Researcher: The target is a putative Fis-like DNA-binding protein from Gammaproteobacteria: MTKPLAKDPSTCAELGVAAEHTTAPLSDCVSQALADYFEQLEGHPAANLYEMLMTEVEVPLLKATLAHTNGNQSRAAEILGINRGTLRKKLKLYGL

The starting design is a 79-residue minibinder: GKKKKKKKKKKRLLLAKAKFNLLMAIFEALRRYLIDIYADLEEDGKGGDEESIAIAADLIKELEKAFERFEKRFEKMLS

Computed backbone of the complex, before any changes:
């Protein structure tokens, strides 16, 4: 019972471990991280999961794209593939 | 009072730890994934999209900054 799948699981959640470079798809790593997250909640309700996760990912994405365009929001919106008005709302929401 | 405040703090730590572990795992996966893509794009440089390569490099840099800030927030929560 102790070692059901010790070596079967992708090391997705451990991609940051310098000694191991896996070929596991990013989506599998995200799925595993979410499964672990729900287990760690110990029955407490998850709230605002979409906003919580997307905020942490979107902020670096928006910052990097704006840095590339030297602050040109129209160009950044084109690169991101989103409406410029949408970009401006996100920047205001995140205080960027 | 004091017992109620301690129980509330314990719940906050549990939720913060779960959030921290989730974001750590996702940041590490994204960082490694982007580093691998960046390295592949740079090796193919002749056929690569320079704009995409530059954006990937900037994204890796911003993810590293976010990672450092998030670690500091978690350490402060524990202290």

Where do they meet?

Modeller: The binder's first helix lies along target Leu26, Ala33, Leu34, Tyr37, His44 and Leu53. Its second covers target Pro60, Ala64 and His68, with salt bridges to Glu56 and Arg75. The structures are modelled, so every effect on binding is a prediction rather than a measurement. Each step mutates the binder and is compared with the reference, the best design so far.

Researcher: What happens with Leu22 to Lys, Glu28 to Gln, Ala29 to Val and Ile55 to Pro?

Modeller: Computed binding goes down sharply, and no reliable pose emerges. In the reference, Leu22 rests on target Ala33, Leu34 and Tyr37, and Ile55 on His68 and Ile79. Burying a charge at 22 or putting proline in the second helix could each be costly, but this step cannot separate the mutations.

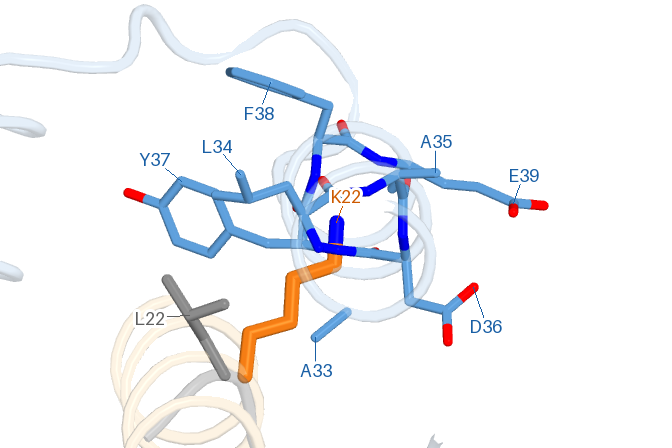
Leu22 to Lys, laid onto the reference pose near target Ala33, Leu34 and Tyr37, with the old side chain gray, the new one orange and target residues blue. Throughout, dashed lines are the polar contacts of just the one model drawn; a bond that most other predictions lack is treated as absent in the text.

Researcher: And Leu22 to Phe, Phe27 to His, Leu59 to Trp and Arg73 to Tyr?

Modeller: Together they are predicted to be harmless, though the pose shifts. Phe22 keeps leucine's partners and adds target Leu49, Met52 and Leu53, while His27 hydrogen-bonds to Glu56. However, Trp59 loses target Ala64, and Tyr73 gives up the Glu56 salt bridge. Gains and losses may cancel, and the reference stays.

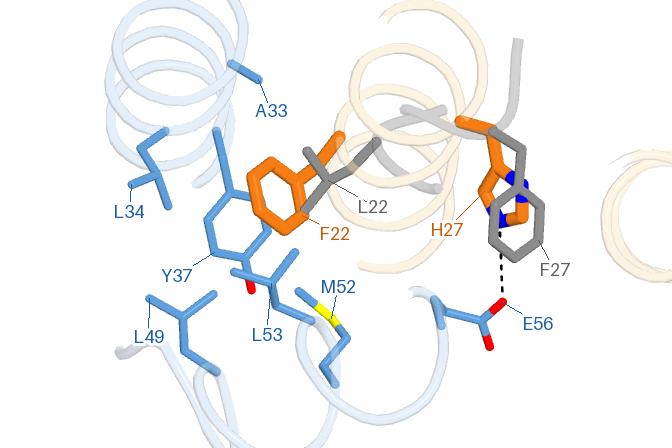
Leu22 to Phe and Phe27 to His, with target Tyr37, Leu49, Met52, Leu53 and Glu56.

Researcher: What about Asp58 to Leu?

Modeller: That is a predicted gain, and it becomes the reference. Aspartate packs only against target Ala64, whereas leucine also reaches Ala67 and His68. A nonpolar side chain probably suits these methyl groups and the histidine ring better than a carboxylate, which prefers water.

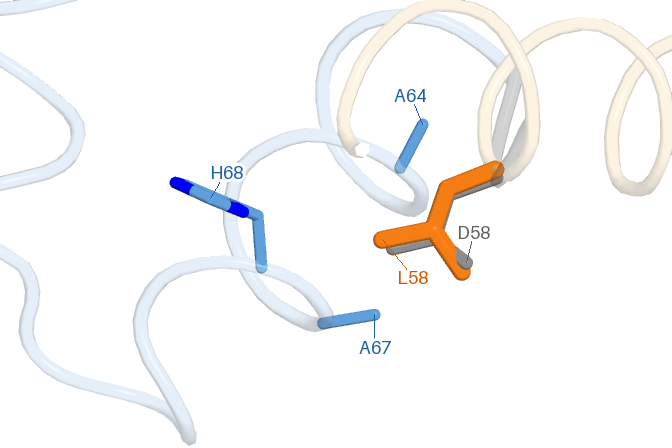
Asp58 to Leu, with target Ala64, Ala67 and His68.

Researcher: How does Glu51 to Lys fare?

Modeller: It is predicted to be very harmful, leaving the binder's placement uncertain. Glu51 hydrogen-bonds to target His68 and forms a salt bridge with Arg75. Lysine would put a positive charge beside that arginine, so repulsion is a likely cause. We keep the glutamate.

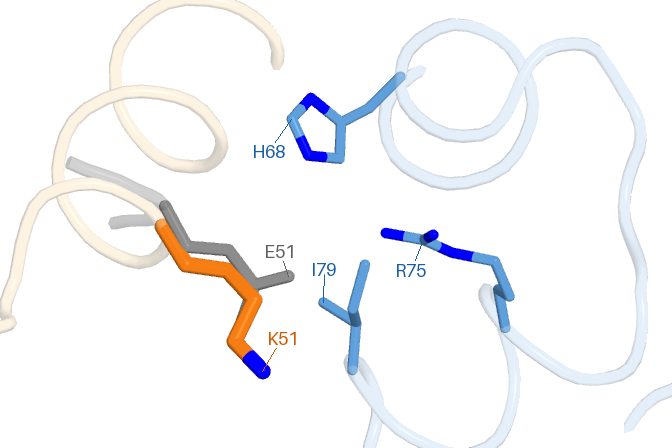
Glu51 to Lys, with target His68, Arg75 and Ile79.

Researcher: Take Phe27 to Met, Ile55 to Leu, Arg69 to Tyr and Arg73 to Phe.

Modeller: The set is predicted to impair binding severely and is dropped. It alters two partners of target Glu56, Phe27 and Arg73, along with the packing on His68. Replacing Arg69 removes a like charge near target Lys63, evidently without rescuing the design. With no dependable pose, the cause stays open.

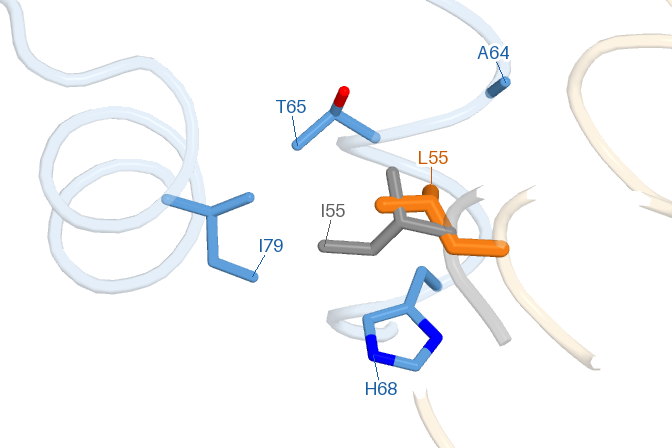
Ile55 to Leu, with target Ala64, Thr65, His68 and Ile79.

Researcher: What does Ala54 to Ser do?

Modeller: Computed binding is essentially unchanged, so the reference stands. Alanine only grazes target His68, and serine hydrogen-bonds to it. That bond may merely replace ones both groups would make with water.

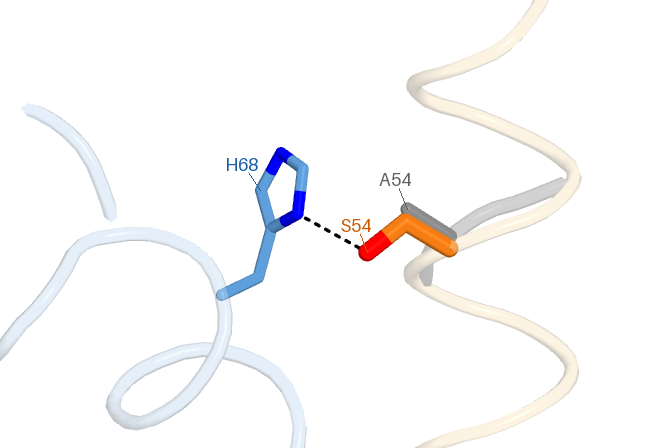
Ala54 to Ser, with target His68.

Researcher: And Leu15 to Gly, Leu23 to Phe, Arg31 to Lys and Leu63 to Gln?

Modeller: A predicted loss, so they are not kept. Phe23 extends from target Glu56 to Met52 and Leu53, but Gly15 loses His44 and Gln63 only skims Pro60. Position 31 has little contact either way. The pose shifts, and binder Leu14 and Leu30 lose packing too. Reduced nonpolar coverage and glycine's poor fit in helices may both contribute.

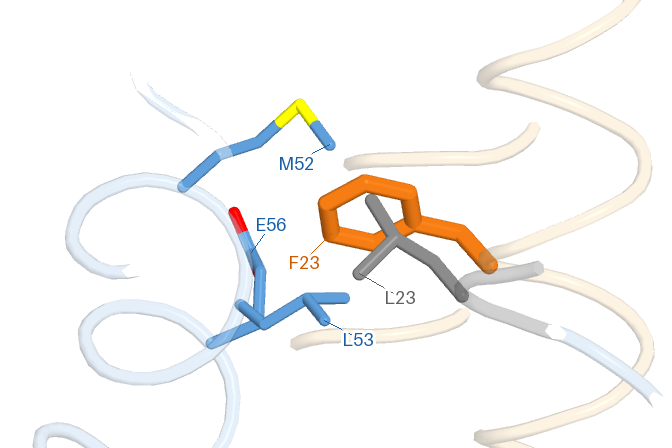
Leu23 to Phe, with target Met52, Leu53 and Glu56.

Researcher: What about Leu30 to Ala?

Modeller: Computed binding goes down, and leucine stays. It packs against target Leu26 and Val57, while alanine hardly reaches Leu26. The shorter side chain probably leaves a gap in this hydrophobic patch.

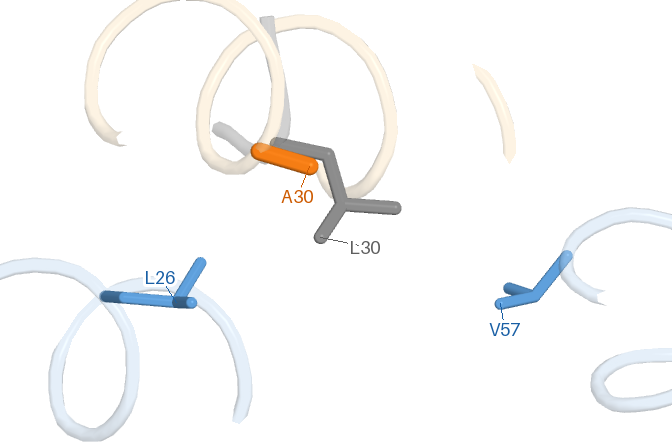
Leu30 to Ala, with target Leu26 and Val57.

Researcher: How about Ile55 to Leu with Phe70 to Ile?

Modeller: The pair is predicted to improve binding and joins the reference. Ile70 packs against target Glu56, where phenylalanine has no lasting contact. Leu55 keeps His68 but loses Ile79. The new contact at 70 or leucine's greater preference for helices could contribute. Leu55 also appears in an earlier losing set, so its own effect is unresolved.

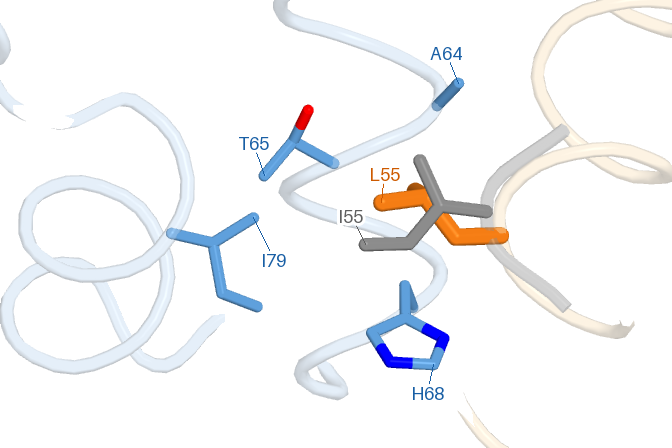
Ile55 to Leu, with target Ala64, Thr65, His68 and Ile79.

Researcher: Now Leu15 to Ile, Ile26 to Val, Phe27 to Val and Glu51 to Asp?

Modeller: Computed binding goes up, and all four carry forward. Their own contacts don't explain it. Val26 keeps target Leu53, but Ile15 and Val27 make only light contact, and Asp51 rests on His68 without the hydrogen bond or the Arg75 salt bridge. Elsewhere, binder Ala18 gains target Leu41, Leu23 gains Leu53, and Leu55 gains Ala64, so smaller side chains may let the helices settle closer. The salt bridge appears dispensable here, which fits repulsion as the trouble with Lys51.

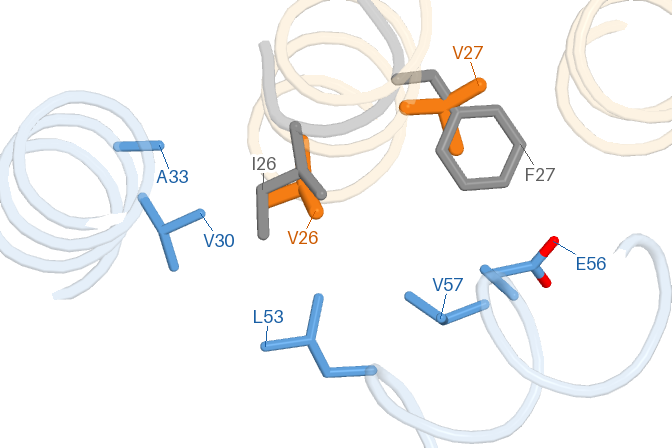
Ile26 to Val and Phe27 to Val, with target Val30, Ala33, Leu53, Glu56 and Val57.

Researcher: What comes of Ala25 to Thr, Leu34 to Val and Tyr38 to Lys?

Modeller: They are predicted to be helpful, giving a new reference. Threonine packs on target Ala33, which alanine scarcely reaches, and binder Lys19 gains contact with Tyr37. Positions 34 and 38 make no persistent target contact before or after. Thr25 may fill a small gap, though indirect effects of the other two remain possible.

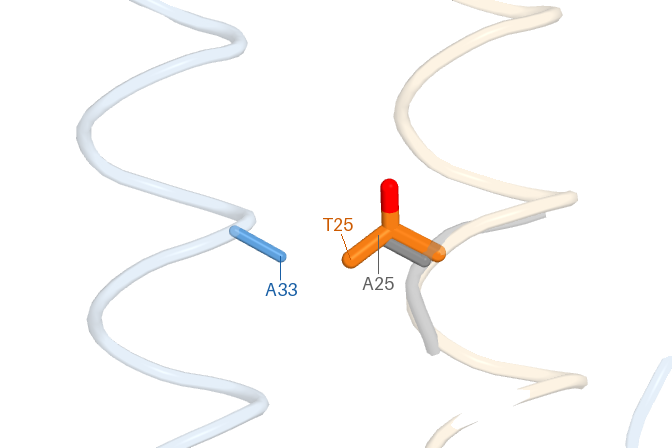
Ala25 to Thr, with target Ala33.

Researcher: And Leu22 to Gln, Val26 to Ile and Ile70 to Leu?

Modeller: That brings a large predicted loss, and the reference holds. Gln22 keeps target Ala33 and Tyr37 but loses Leu34. Ile26 adds Val30 and Ala33, and Leu70 still meets Glu56. A polar amide in a hydrophobic patch is the likeliest culprit, consistent with the Lys22 and Phe22 steps, although none isolates that position.

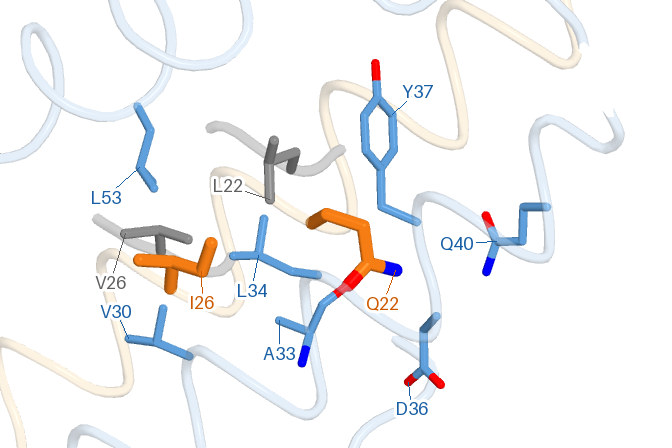
Leu22 to Gln and Val26 to Ile, with target Val30, Ala33, Leu34, Tyr37 and Leu53.

Researcher: What about Lys11 to His with Lys19 to Met?

Modeller: The predicted effect is neutral, and neither is adopted. His11 lies against target His44 as lysine does. Met19 keeps Tyr37 and Met52 and adds Leu49. Lysine's hydrocarbon stem may already provide most of the useful packing.

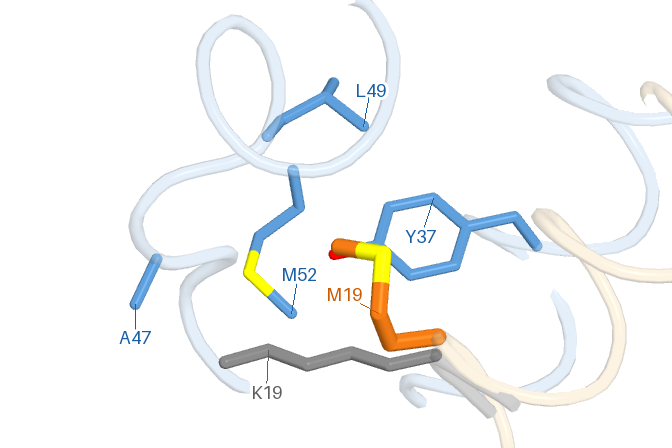
Lys19 to Met, with target Tyr37, Leu49 and Met52.

Researcher: Consider Ala18 to Ile, Leu22 to Tyr, Leu23 to Tyr and Leu58 to Trp.

Modeller: Computed binding goes down steeply, with no trustworthy pose, so the set is discarded. All four enlarge residues already against the target, including Ala18 beside Tyr37, Gln40 and Leu41. Combined crowding is plausible. Since Phe22 is tolerated in another set, an aromatic ring there need not be the problem.

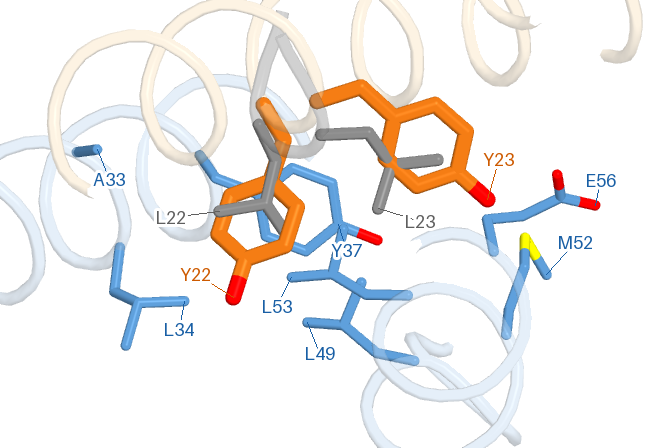
Leu22 to Tyr and Leu23 to Tyr, with target Leu34, Tyr37, Met52, Leu53 and Glu56.

Researcher: What does Glu64 to Asp do?

Modeller: It is predicted to be harmless, and the reference stays. Neither side chain holds a contact with the target, and the charge is the same.

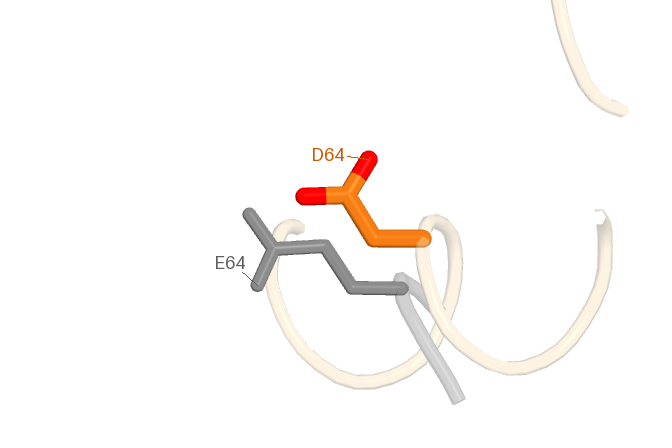
Glu64 to Asp, with no target residue close enough to draw.

Researcher: And Lys9 to Arg, Asp40 to Arg and Leu59 to Ile?

Modeller: Computed binding barely moves, so these are left out. Binder positions 9 and 40 stay clear of the target. Ile59 keeps target Ala64 but loses Pro60, apparently at little net cost.

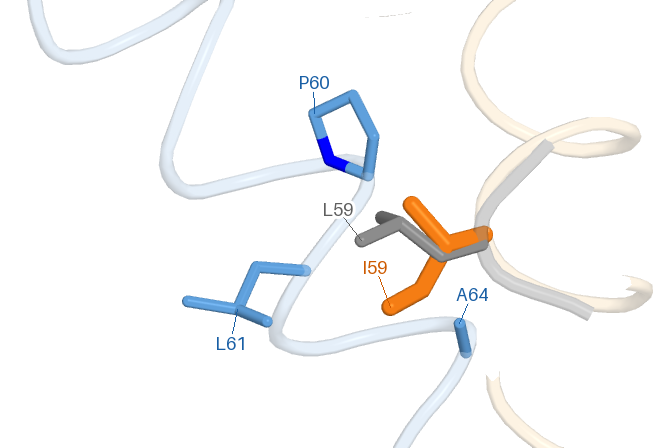
Leu59 to Ile, with target Pro60, Leu61 and Ala64.

Researcher: Which design is best overall?

Modeller: It is the reference reached with Thr25, Val34 and Lys38, which also carries Ile15, Val26, Val27, Asp51, Leu55, Leu58 and Ile70. Its predicted binding is far better than the start's, and its interface is modelled with confidence.

Its sequence is: GKKKKKKKKKKRLLIAKAKFNLLMTVVEALRRYVIDIKADLEEDGKGGDEDSIALAALLIKELEKAFERIEKRFEKMLS

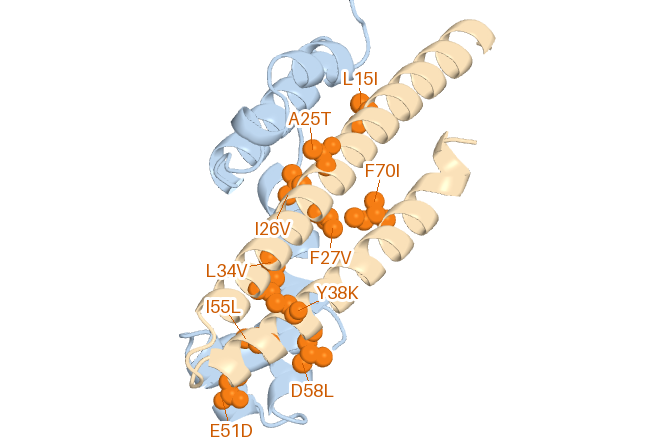
The final complex, with the target pale blue, the binder pale orange and side chains that differ from the start as orange spheres.

Researcher: So what does this target want from a binder?

Modeller: The predictions favor mostly nonpolar, moderately sized side chains along both helices. The clearest cases, from single mutations, are Leu58 over target Ala64, Ala67 and His68, and Leu30 near Val57. Grouped mutations support a hydrophobic residue at 22 against Ala33, Leu34 and Tyr37, flanked by compact Ala18, Thr25 and Val26.

Binder Ile15 and Leu23 extend that packing to target Leu41 and Leu53, while Leu55, Leu59 and Leu63 cover the stretch from Pro60 to His68. The favored design also keeps an acidic residue at 51, Asn21 hydrogen-bonded to target Gln40, and Ile70 and Arg73 against Glu56.

The predictions argue against a positive charge at 51 and against trimming Leu30. Less directly, they disfavor polar residues at 22, proline or glycine in the contacting helices, and enlarging several interface residues at once. An extra contact or hydrogen bond does not by itself ensure a predicted gain.